The binder covers a surface of a DUF177 domain-containing protein from Verrucomicrobiota that takes in several strands, an acidic helix and a largely hydrophobic stretch near the C-terminus. The starting design is a 63-residue helical minibinder. All structures and binding effects described here come from computation, not from experiment.

Target sequence: MIKIHINQIPEGETLHLEGEMDPASLGLEEGGAQPLGLLSYTLDVGLSAGGLFATGTLAQKMKMTCVSCLQPFEYCLMVENFALQKELDGCELVDLTFEVREDIHLLLPMHPRCDLGGDKKCPVQFPQRVASSQEVSEARPVWAALDHIKL

Starting binder: MEELIREIRRELREYSPELARQFSAMVEVFEMRGMPMDEESIEMMFARTIMRHIRRLEEERHQ

The predicted pose of the binder on its target:
Amino acid sequence: MIKIHINQIPEGETLHLEGEMDPASLGLEEGGAQPLGLLSYTLDVGLSAGGLFATGTLAQKMKMTCVSCLQPFEYCLMVENFALQKELDGCELVDLTFEVREDIHLLLPMHPRCDLGGDKKCPVQFPQRVASSQEVSEARPVWAALDHIKL
Amino acid sequence: MEELIREIRRELREYSPELARQFSAMVEVFEMRGMPMDEESIEMMFARTIMRHIRRLEEERHQ
């Protein structure tokens, strides 16, 4: 749980926080990842426009199973540009745990491979590196979701 | 990149004015904190906005 007392936040500045939280509430096992140790966070928390914001980094070591070679491997998930904004509704205590969970799940690999970290090579190679995959990602980068909203 | 942010905001406003407001608030946080404003970062802002909207809708169903 990451809870912030609004009264601790200095006017016109940020409150710097470093700490660890229990990953039990992050639902990592539902995403195919076994947490190794605690989630580490480094946050700056502030107030702006009647709301609360927080920015920083999150780190969680985890154990996963490679979808290709089926071997277990360790991975450190880094959220380098964590950010949230919440409107305040008169509560003195604000809980950031759901936003942390959401960012972790956004970056959690759907099909983990043991070469994710770039420091080793998976013994099973797929032909995904052929030219056809480059053309399949064509037209738009990640903005393809925006096109489906338009039409 | 400012054109892309403006286009996303416009599209979100057509779907839901609240989503457009939430996306704009996230952009303001990135600007205020000097965080990256490249395409990948804008995608994360959009993804956060959508994910948090879905969570709010699910909470409303359970009231």

## Candidate 1: the loop and helix 3

Problem: What does p.Met35Thr + p.Arg48Asn + p.Arg55Tyr do to the starting design?

Solution: It ranks far lower, and no reliable complex emerges. In the starting design, Met35 rests on target Thr55 and Asn81, Arg48 forms a salt bridge with target Asp103, and Arg55 pairs with target Glu99 and Glu102. Removing positive charge opposite an acidic helix is plausibly costly, but the swaps cannot be judged separately.

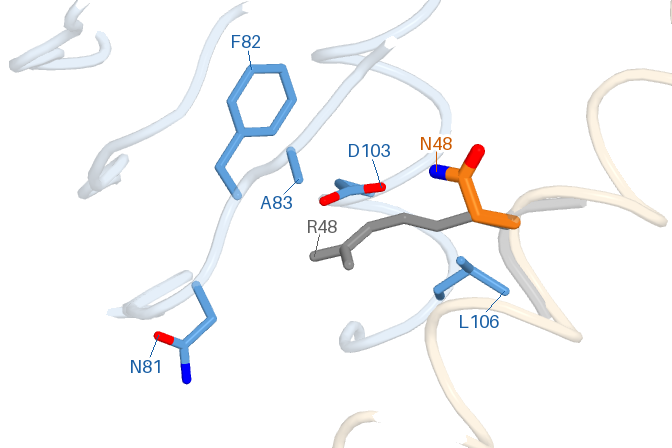
The p.Arg48Asn swap is overlaid on the earlier pose, with the old side chain gray, the new one orange, and target residues including Asn81 and Asp103 blue. Each close-up shows one of several predicted models, with close polar atoms joined by dashes; the discussion ignores those that don't recur across predictions.

## Candidate 2: position 30

Problem: How does p.Phe30Gln, in helix 2, fare?

Solution: This swap is expected to reduce affinity greatly. The binder's phenyl ring lies against target Ala83, whereas the glutamine variant has no dependable pose. A polar amide is probably a poor cover for that small nonpolar side chain.

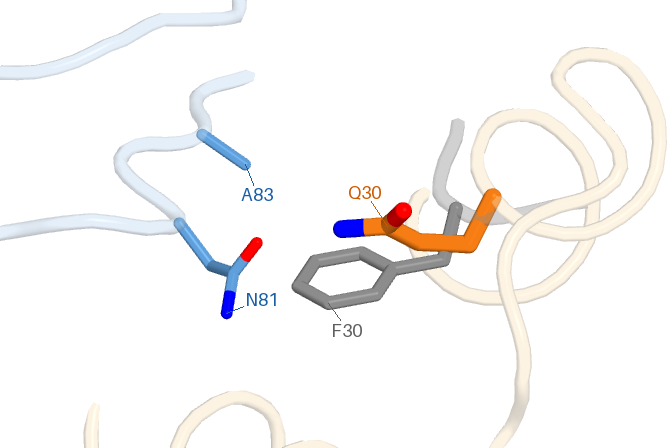
The p.Phe30Gln swap is overlaid on the earlier pose beside target Asn81 and Ala83.

## Candidate 3: helices 1 and 2

Problem: What follows from p.Glu11Gln + p.Met26Ser?

Solution: The candidate ranks lower. Binder position 11 makes no lasting contact with either side chain. Met26 lies on target Ala83 and Leu84, which the short serine fails to reach, and binder Arg55 also loses its salt bridge to target Glu102. Lost packing is the likelier cause, though neither swap is tested alone.

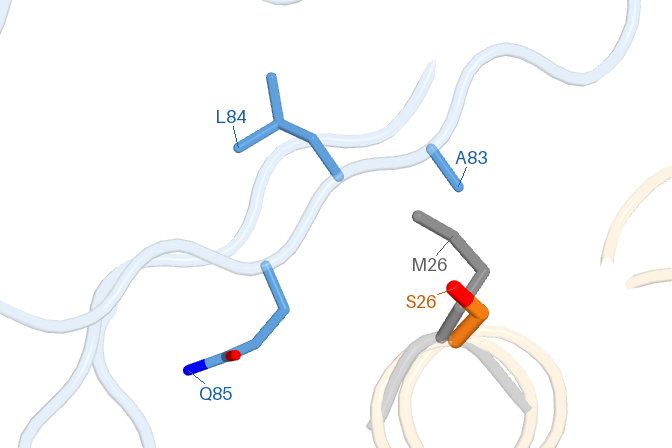
The p.Met26Ser swap appears with target Ala83, Leu84 and Gln85.

## Candidate 4: position 43

Problem: What is the effect of p.Glu43Leu, in helix 3?

Solution: It is expected to enhance affinity, and this becomes the best design so far. The binder's glutamate sits against target Val142, while the leucine meets target Ala145. An uncharged, greasy side chain probably suits this nonpolar stretch better. Elsewhere, binder Arg52 gains contact with target Phe98, although Arg21 loses its salt bridge to target Glu87.

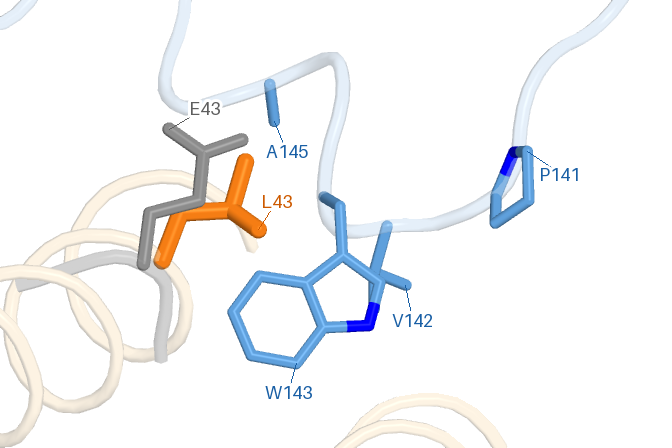
The p.Glu43Leu swap is shown near target Val142 and Ala145.

## Candidate 5: a swap in each helix

Problem: Where does p.Glu11Arg + p.Ser24Glu + p.Phe46Ala rank?

Solution: It ranks higher, and all three swaps carry forward. Binder position 11 moves from target Val142 and Trp143 to Leu151, while position 24 stays out of steady contact. Alanine gives up the packing of Phe46 on target Val142, Trp143 and Leu146, but binder Tyr15 now reaches target Ile149, and Ala47 reaches target Val142. Removing the ring may let this region resettle, though no single swap can take the credit.

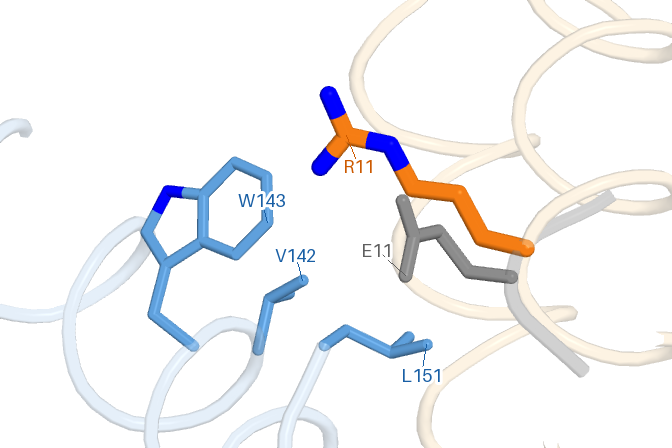
The p.Glu11Arg swap is drawn with target Val142, Trp143 and Leu151.

## Candidate 6: lysine at 30

Problem: What happens with p.Phe30Lys?

Solution: It ranks far below the best design so far. Binder Phe30 now covers target Asn81 as well as Ala83, and with lysine the complex cannot be placed reliably. Burying a charge on this uncharged patch is probably unfavorable.

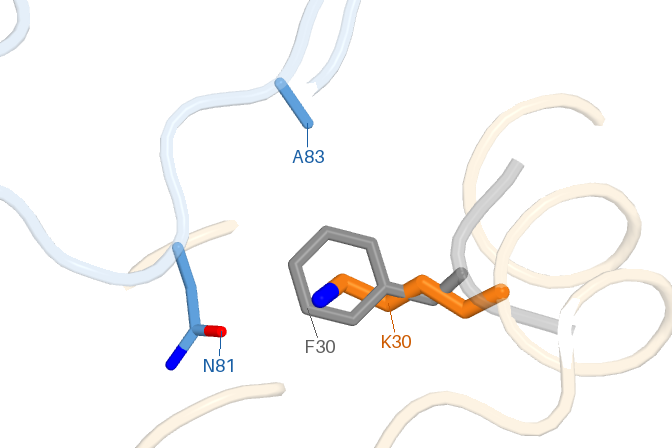
The p.Phe30Lys swap is superimposed on the earlier pose near target Asn81 and Ala83.

## Candidate 7: leucine at 30

Problem: And what of p.Phe30Leu?

Solution: A large reduction in affinity is expected. Leucine only grazes target Ala83 and misses Asn81, and binder Arg48 loses its hydrogen bond to the backbone of that asparagine. Together with the glutamine and lysine results, this suggests that the site needs the ring's size and shape as well as its hydrophobicity.

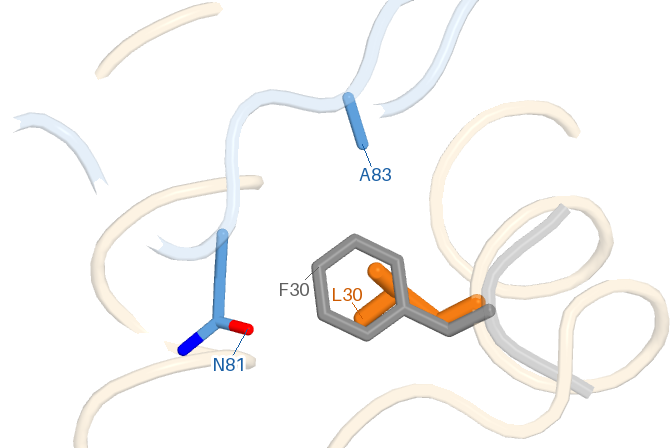
The p.Phe30Leu swap is shown beside target Asn81 and Ala83.

## Candidate 8: along helix 3

Problem: How does p.Ala47Thr + p.Arg52Trp + p.Glu59Arg compare?

Solution: This combination ranks much lower. Binder Arg52 forms a salt bridge with target Asp103 and a hydrogen bond to the backbone of target Ala83. Tryptophan packs in the same area but makes neither bond, which may explain the drop. Meanwhile, Thr47 keeps target Leu106 but loses Val142, and position 59 stays on target Phe98.

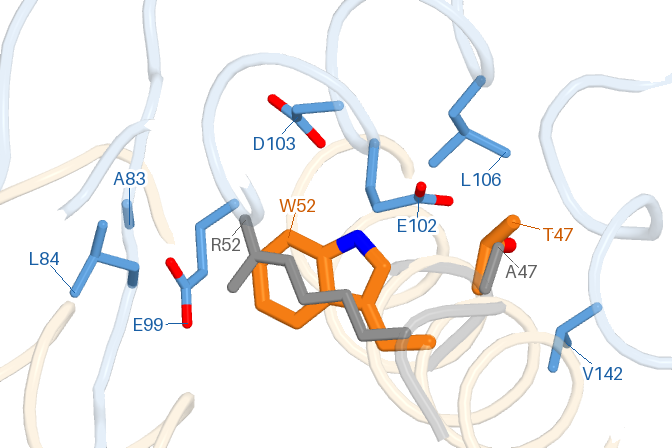
The p.Arg52Trp and p.Ala47Thr swaps appear with target residues including Ala83, Asp103, Leu106 and Val142.

## Candidate 9: positions 15, 25 and 50

Problem: What comes of p.Tyr15Ile + p.Ala25His + p.Ile50Lys, one in each helix?

Solution: The set is expected to reduce affinity sharply. Binder position 15 loses target Ile149, and Lys50 trades the isoleucine's packing on target Ala145 and Leu146 for a hydrogen bond to the Ala145 backbone. His25 adds a hydrogen bond to target Gln85. The new polar bonds apparently fail to repay the lost hydrophobic contact.

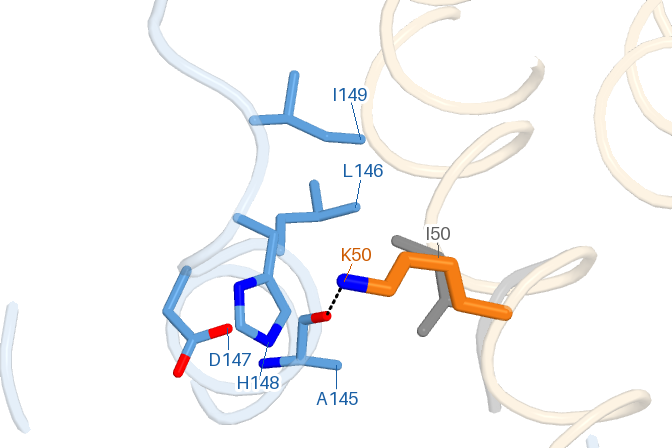
The p.Ile50Lys swap is drawn with target Ala145, Leu146 and Ile149.

## Candidate 10: position 33

Problem: What does p.Arg33Gln, in helix 2, change?

Solution: The ranking falls far lower. Like arginine, the binder's glutamine lies on target Phe53 and Thr55 and hydrogen-bonds to the threonine. It cannot keep the salt bridge to target Asp44, so this lone swap points to the value of that charge pair.

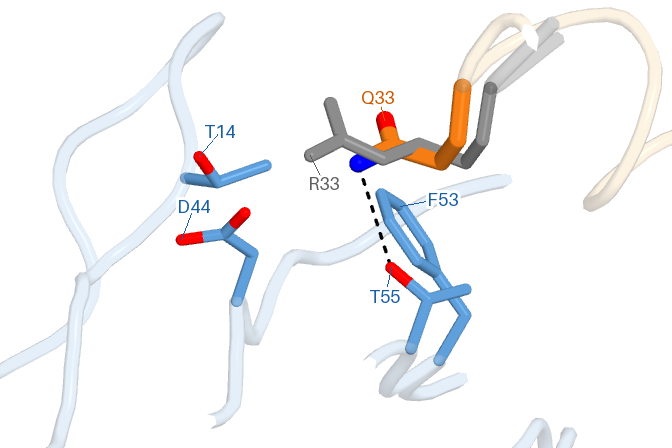
The p.Arg33Gln swap is shown with target Asp44, Phe53 and Thr55.

## Candidate 11: two swaps in helix 2

Problem: How does p.Phe30Tyr + p.Arg33Glu perform?

Solution: It is expected to reduce affinity substantially. Binder Glu33 keeps the contacts with target Phe53 and Thr55, but puts a negative charge beside target Asp44, where repulsion is likely. Tyr30 retains target Ala83 and loses Asn81. Its own effect cannot be separated from the charge reversal.

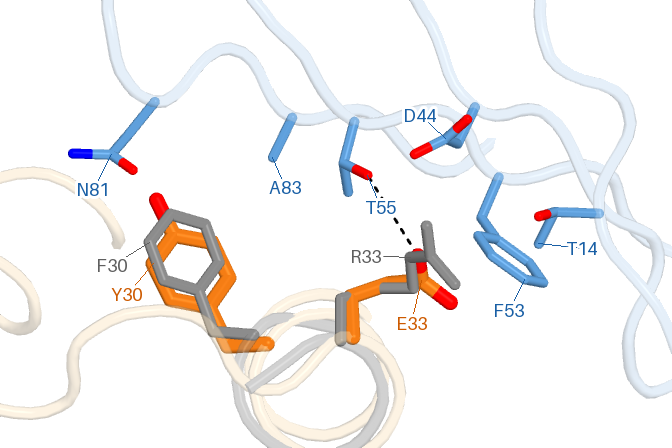
The p.Arg33Glu and p.Phe30Tyr swaps appear with target residues including Asp44, Thr55, Asn81 and Ala83.

## Candidate 12: positions 11, 33 and 40

Problem: Where does p.Arg11Glu + p.Arg33Gln + p.Glu40Gly land?

Solution: It ranks far lower. Binder Gln33 lacks both the salt bridge to target Asp44 and the hydrogen bond to target Thr55. Glu11 leaves target Leu151 and just brushes Trp143, while position 40 has no stable contact either way. Since p.Arg33Gln is costly alone, it could account for the result.

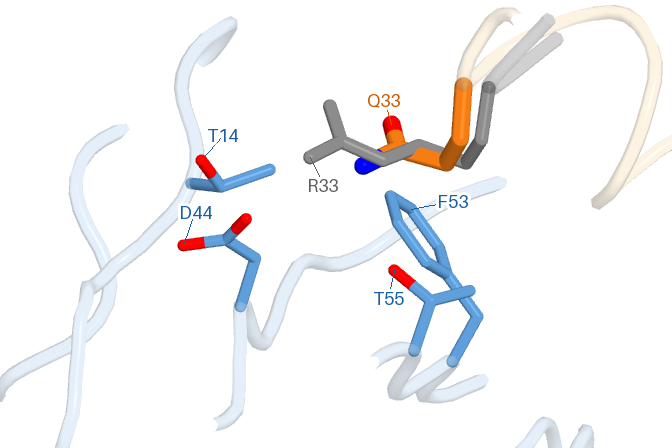
The p.Arg33Gln swap is drawn near target Asp44, Phe53 and Thr55.

## Candidate 13: helices 1 and 3

Problem: What is the outcome of p.Leu12Ala + p.Arg52Leu?

Solution: The pair is expected to reduce affinity markedly. Binder Leu52 preserves packing on target Phe98, Glu99 and Glu102 but, like tryptophan, forfeits the bonds to target Asp103 and Ala83. Ala12 loses only faint contact with target Ile149 and Leu151. The arginine seems the greater loss, although shortening Leu12 could also disturb the binder's fold.

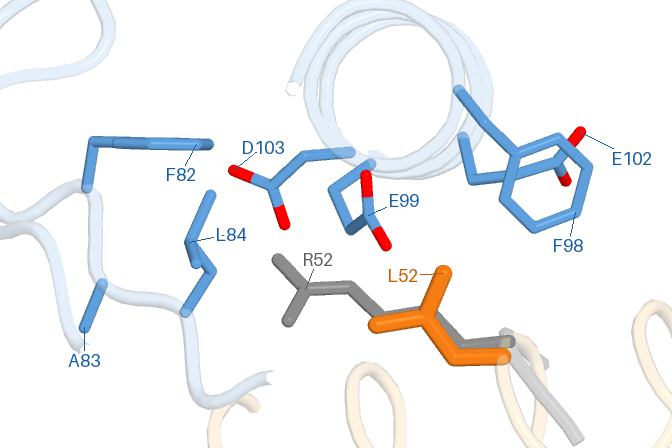
The p.Arg52Leu swap is shown with target residues including Ala83, Phe98 and Asp103.

## Candidate 14: positions 33 and 43

Problem: How does p.Arg33Asn + p.Leu43Met fare?

Solution: This candidate ranks lower. Binder Asn33 still touches target Thr55 but loses Asp44 and Phe53, and Met43 drops the contact that leucine now makes with target Val142. The missing salt bridge fits the other results at position 33. The contacts do not explain why this decline is milder.

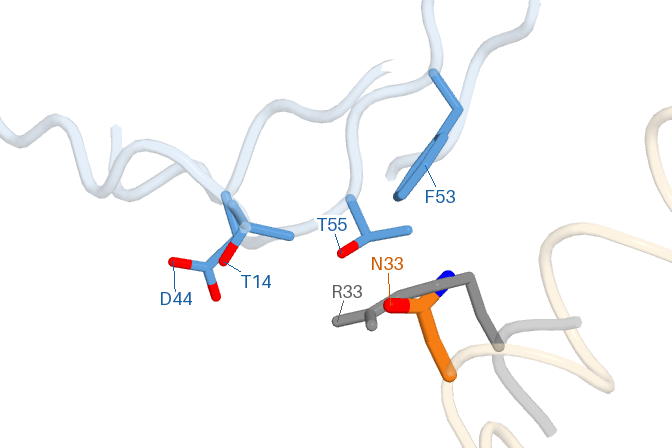
The p.Arg33Asn swap appears beside target Asp44, Phe53 and Thr55.

## Candidate 15: two swaps in helix 3

Problem: What does p.Ala47Asp + p.Glu59Tyr do?

Solution: It is expected to enhance affinity, and both swaps enter the best design so far. Binder Asp47 keeps the alanine's contacts with target Leu106 and Val142 and adds a salt bridge to target Arg140. Position 59 lets go of target Phe98, while binder Ile8, Arg11 and Leu12 gather on target Trp143. The new charge pair is a plausible contributor, though it is not tested alone.

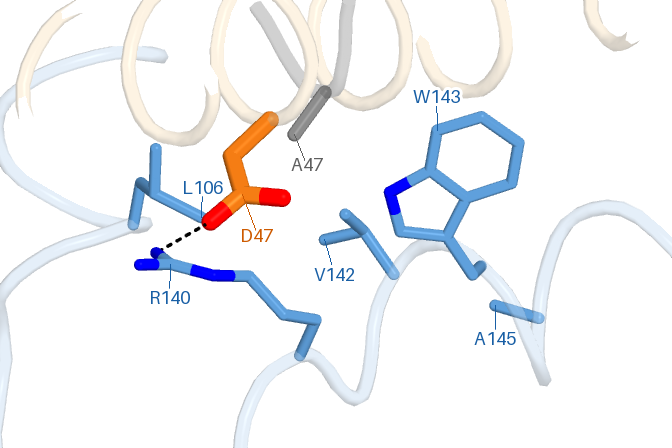
The p.Ala47Asp swap is shown with target Leu106, Arg140 and Val142.

## Candidate 16: positions 19, 36 and 52

Problem: What results from p.Leu19Trp + p.Pro36Gly + p.Arg52Gln?

Solution: It ranks much lower, with no trustworthy binding arrangement. Before the swaps, Leu19 in helix 2 touches target Leu146, Pro36 in the loop touches target Asn81, and Arg52 bonds to target Ala83 and Asp103. Added bulk, a looser loop or the lost charge could each contribute.

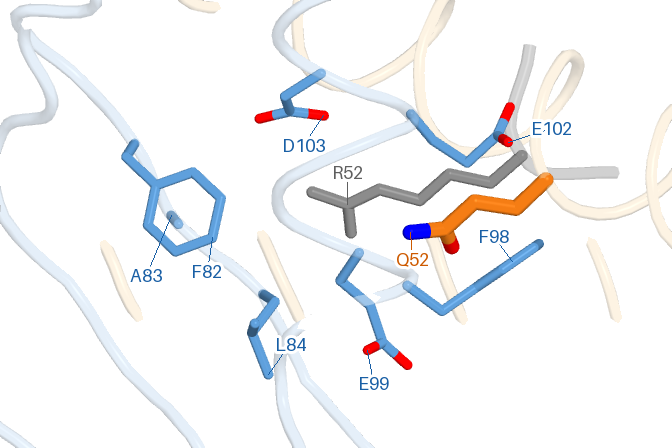
The p.Arg52Gln swap is drawn with target residues including Ala83, Phe98 and Asp103.

## Candidate 17: positions 11, 29 and 54

Problem: How does p.Arg11Ala + p.Val29Asn + p.Ile54Leu, one in each helix, compare?

Solution: Affinity is expected to be greatly reduced, and the pose is uncertain. The swaps replace Arg11 on target Trp143, Val29 on target Gln85, and Ile54 on target Ala145, Leu146 and Ile149. Packing may suffer at any of these sites, so no single cause can be assigned.

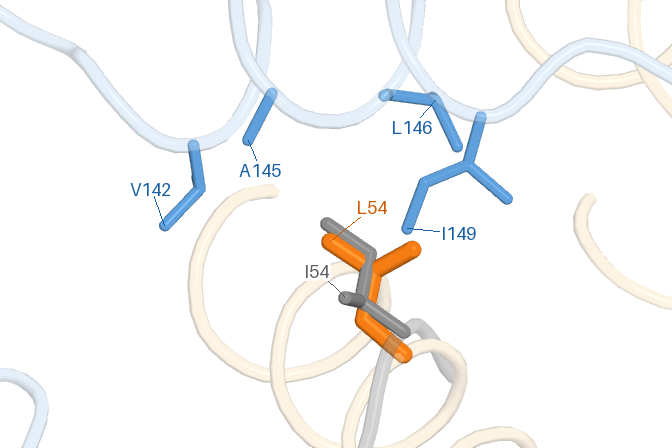
The p.Ile54Leu swap is overlaid on the earlier pose near target Ala145, Leu146 and Ile149.

## The resulting design

Candidate 15 is the overall best, carrying p.Glu11Arg + p.Ser24Glu + p.Glu43Leu + p.Phe46Ala + p.Ala47Asp + p.Glu59Tyr. It ranks far higher than the start, and its interface is predicted with confidence.

Final binder: MEELIREIRRRLREYSPELARQFEAMVEVFEMRGMPMDEESILMMADRTIMRHIRRLEYERHQ

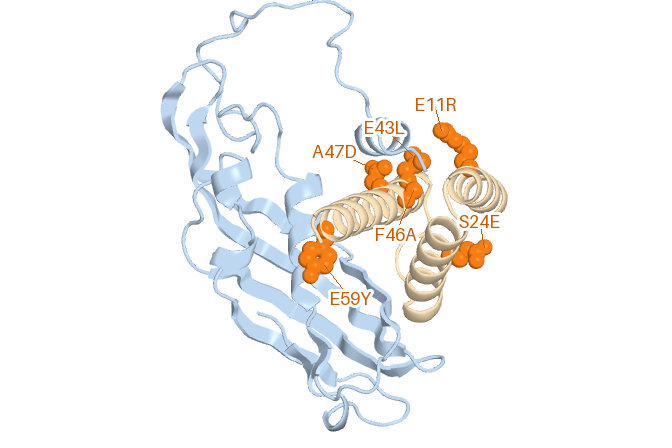
The whole final complex shows the target in pale blue, the binder in pale orange, and side chains that differ from the start as orange spheres.

## What the predictions favor

On the target's strands, the predictions favor binder Phe30 over target Asn81 and Ala83, and binder Arg33 paired with target Asp44. Single swaps support both. Along the acidic helix, they favor binder arginines at 48 and 52 facing target Asp103, and at 55 facing target Glu102, though this evidence comes from combined swaps.

Near the target's C-terminus, they favor leucine over glutamate at binder position 43. The best design also lays binder Ile50 and Ile54 across the patch around target Leu146, rests helix 1 on target Trp143, and pairs binder Asp47 with target Arg140. A large ring at binder position 46 appears dispensable.

The predictions argue against polar or smaller side chains at binder position 30 and neutral or acidic ones at 33. Less directly, they discourage removing the arginines that face the acidic helix, or trading hydrophobic packing for new hydrogen bonds.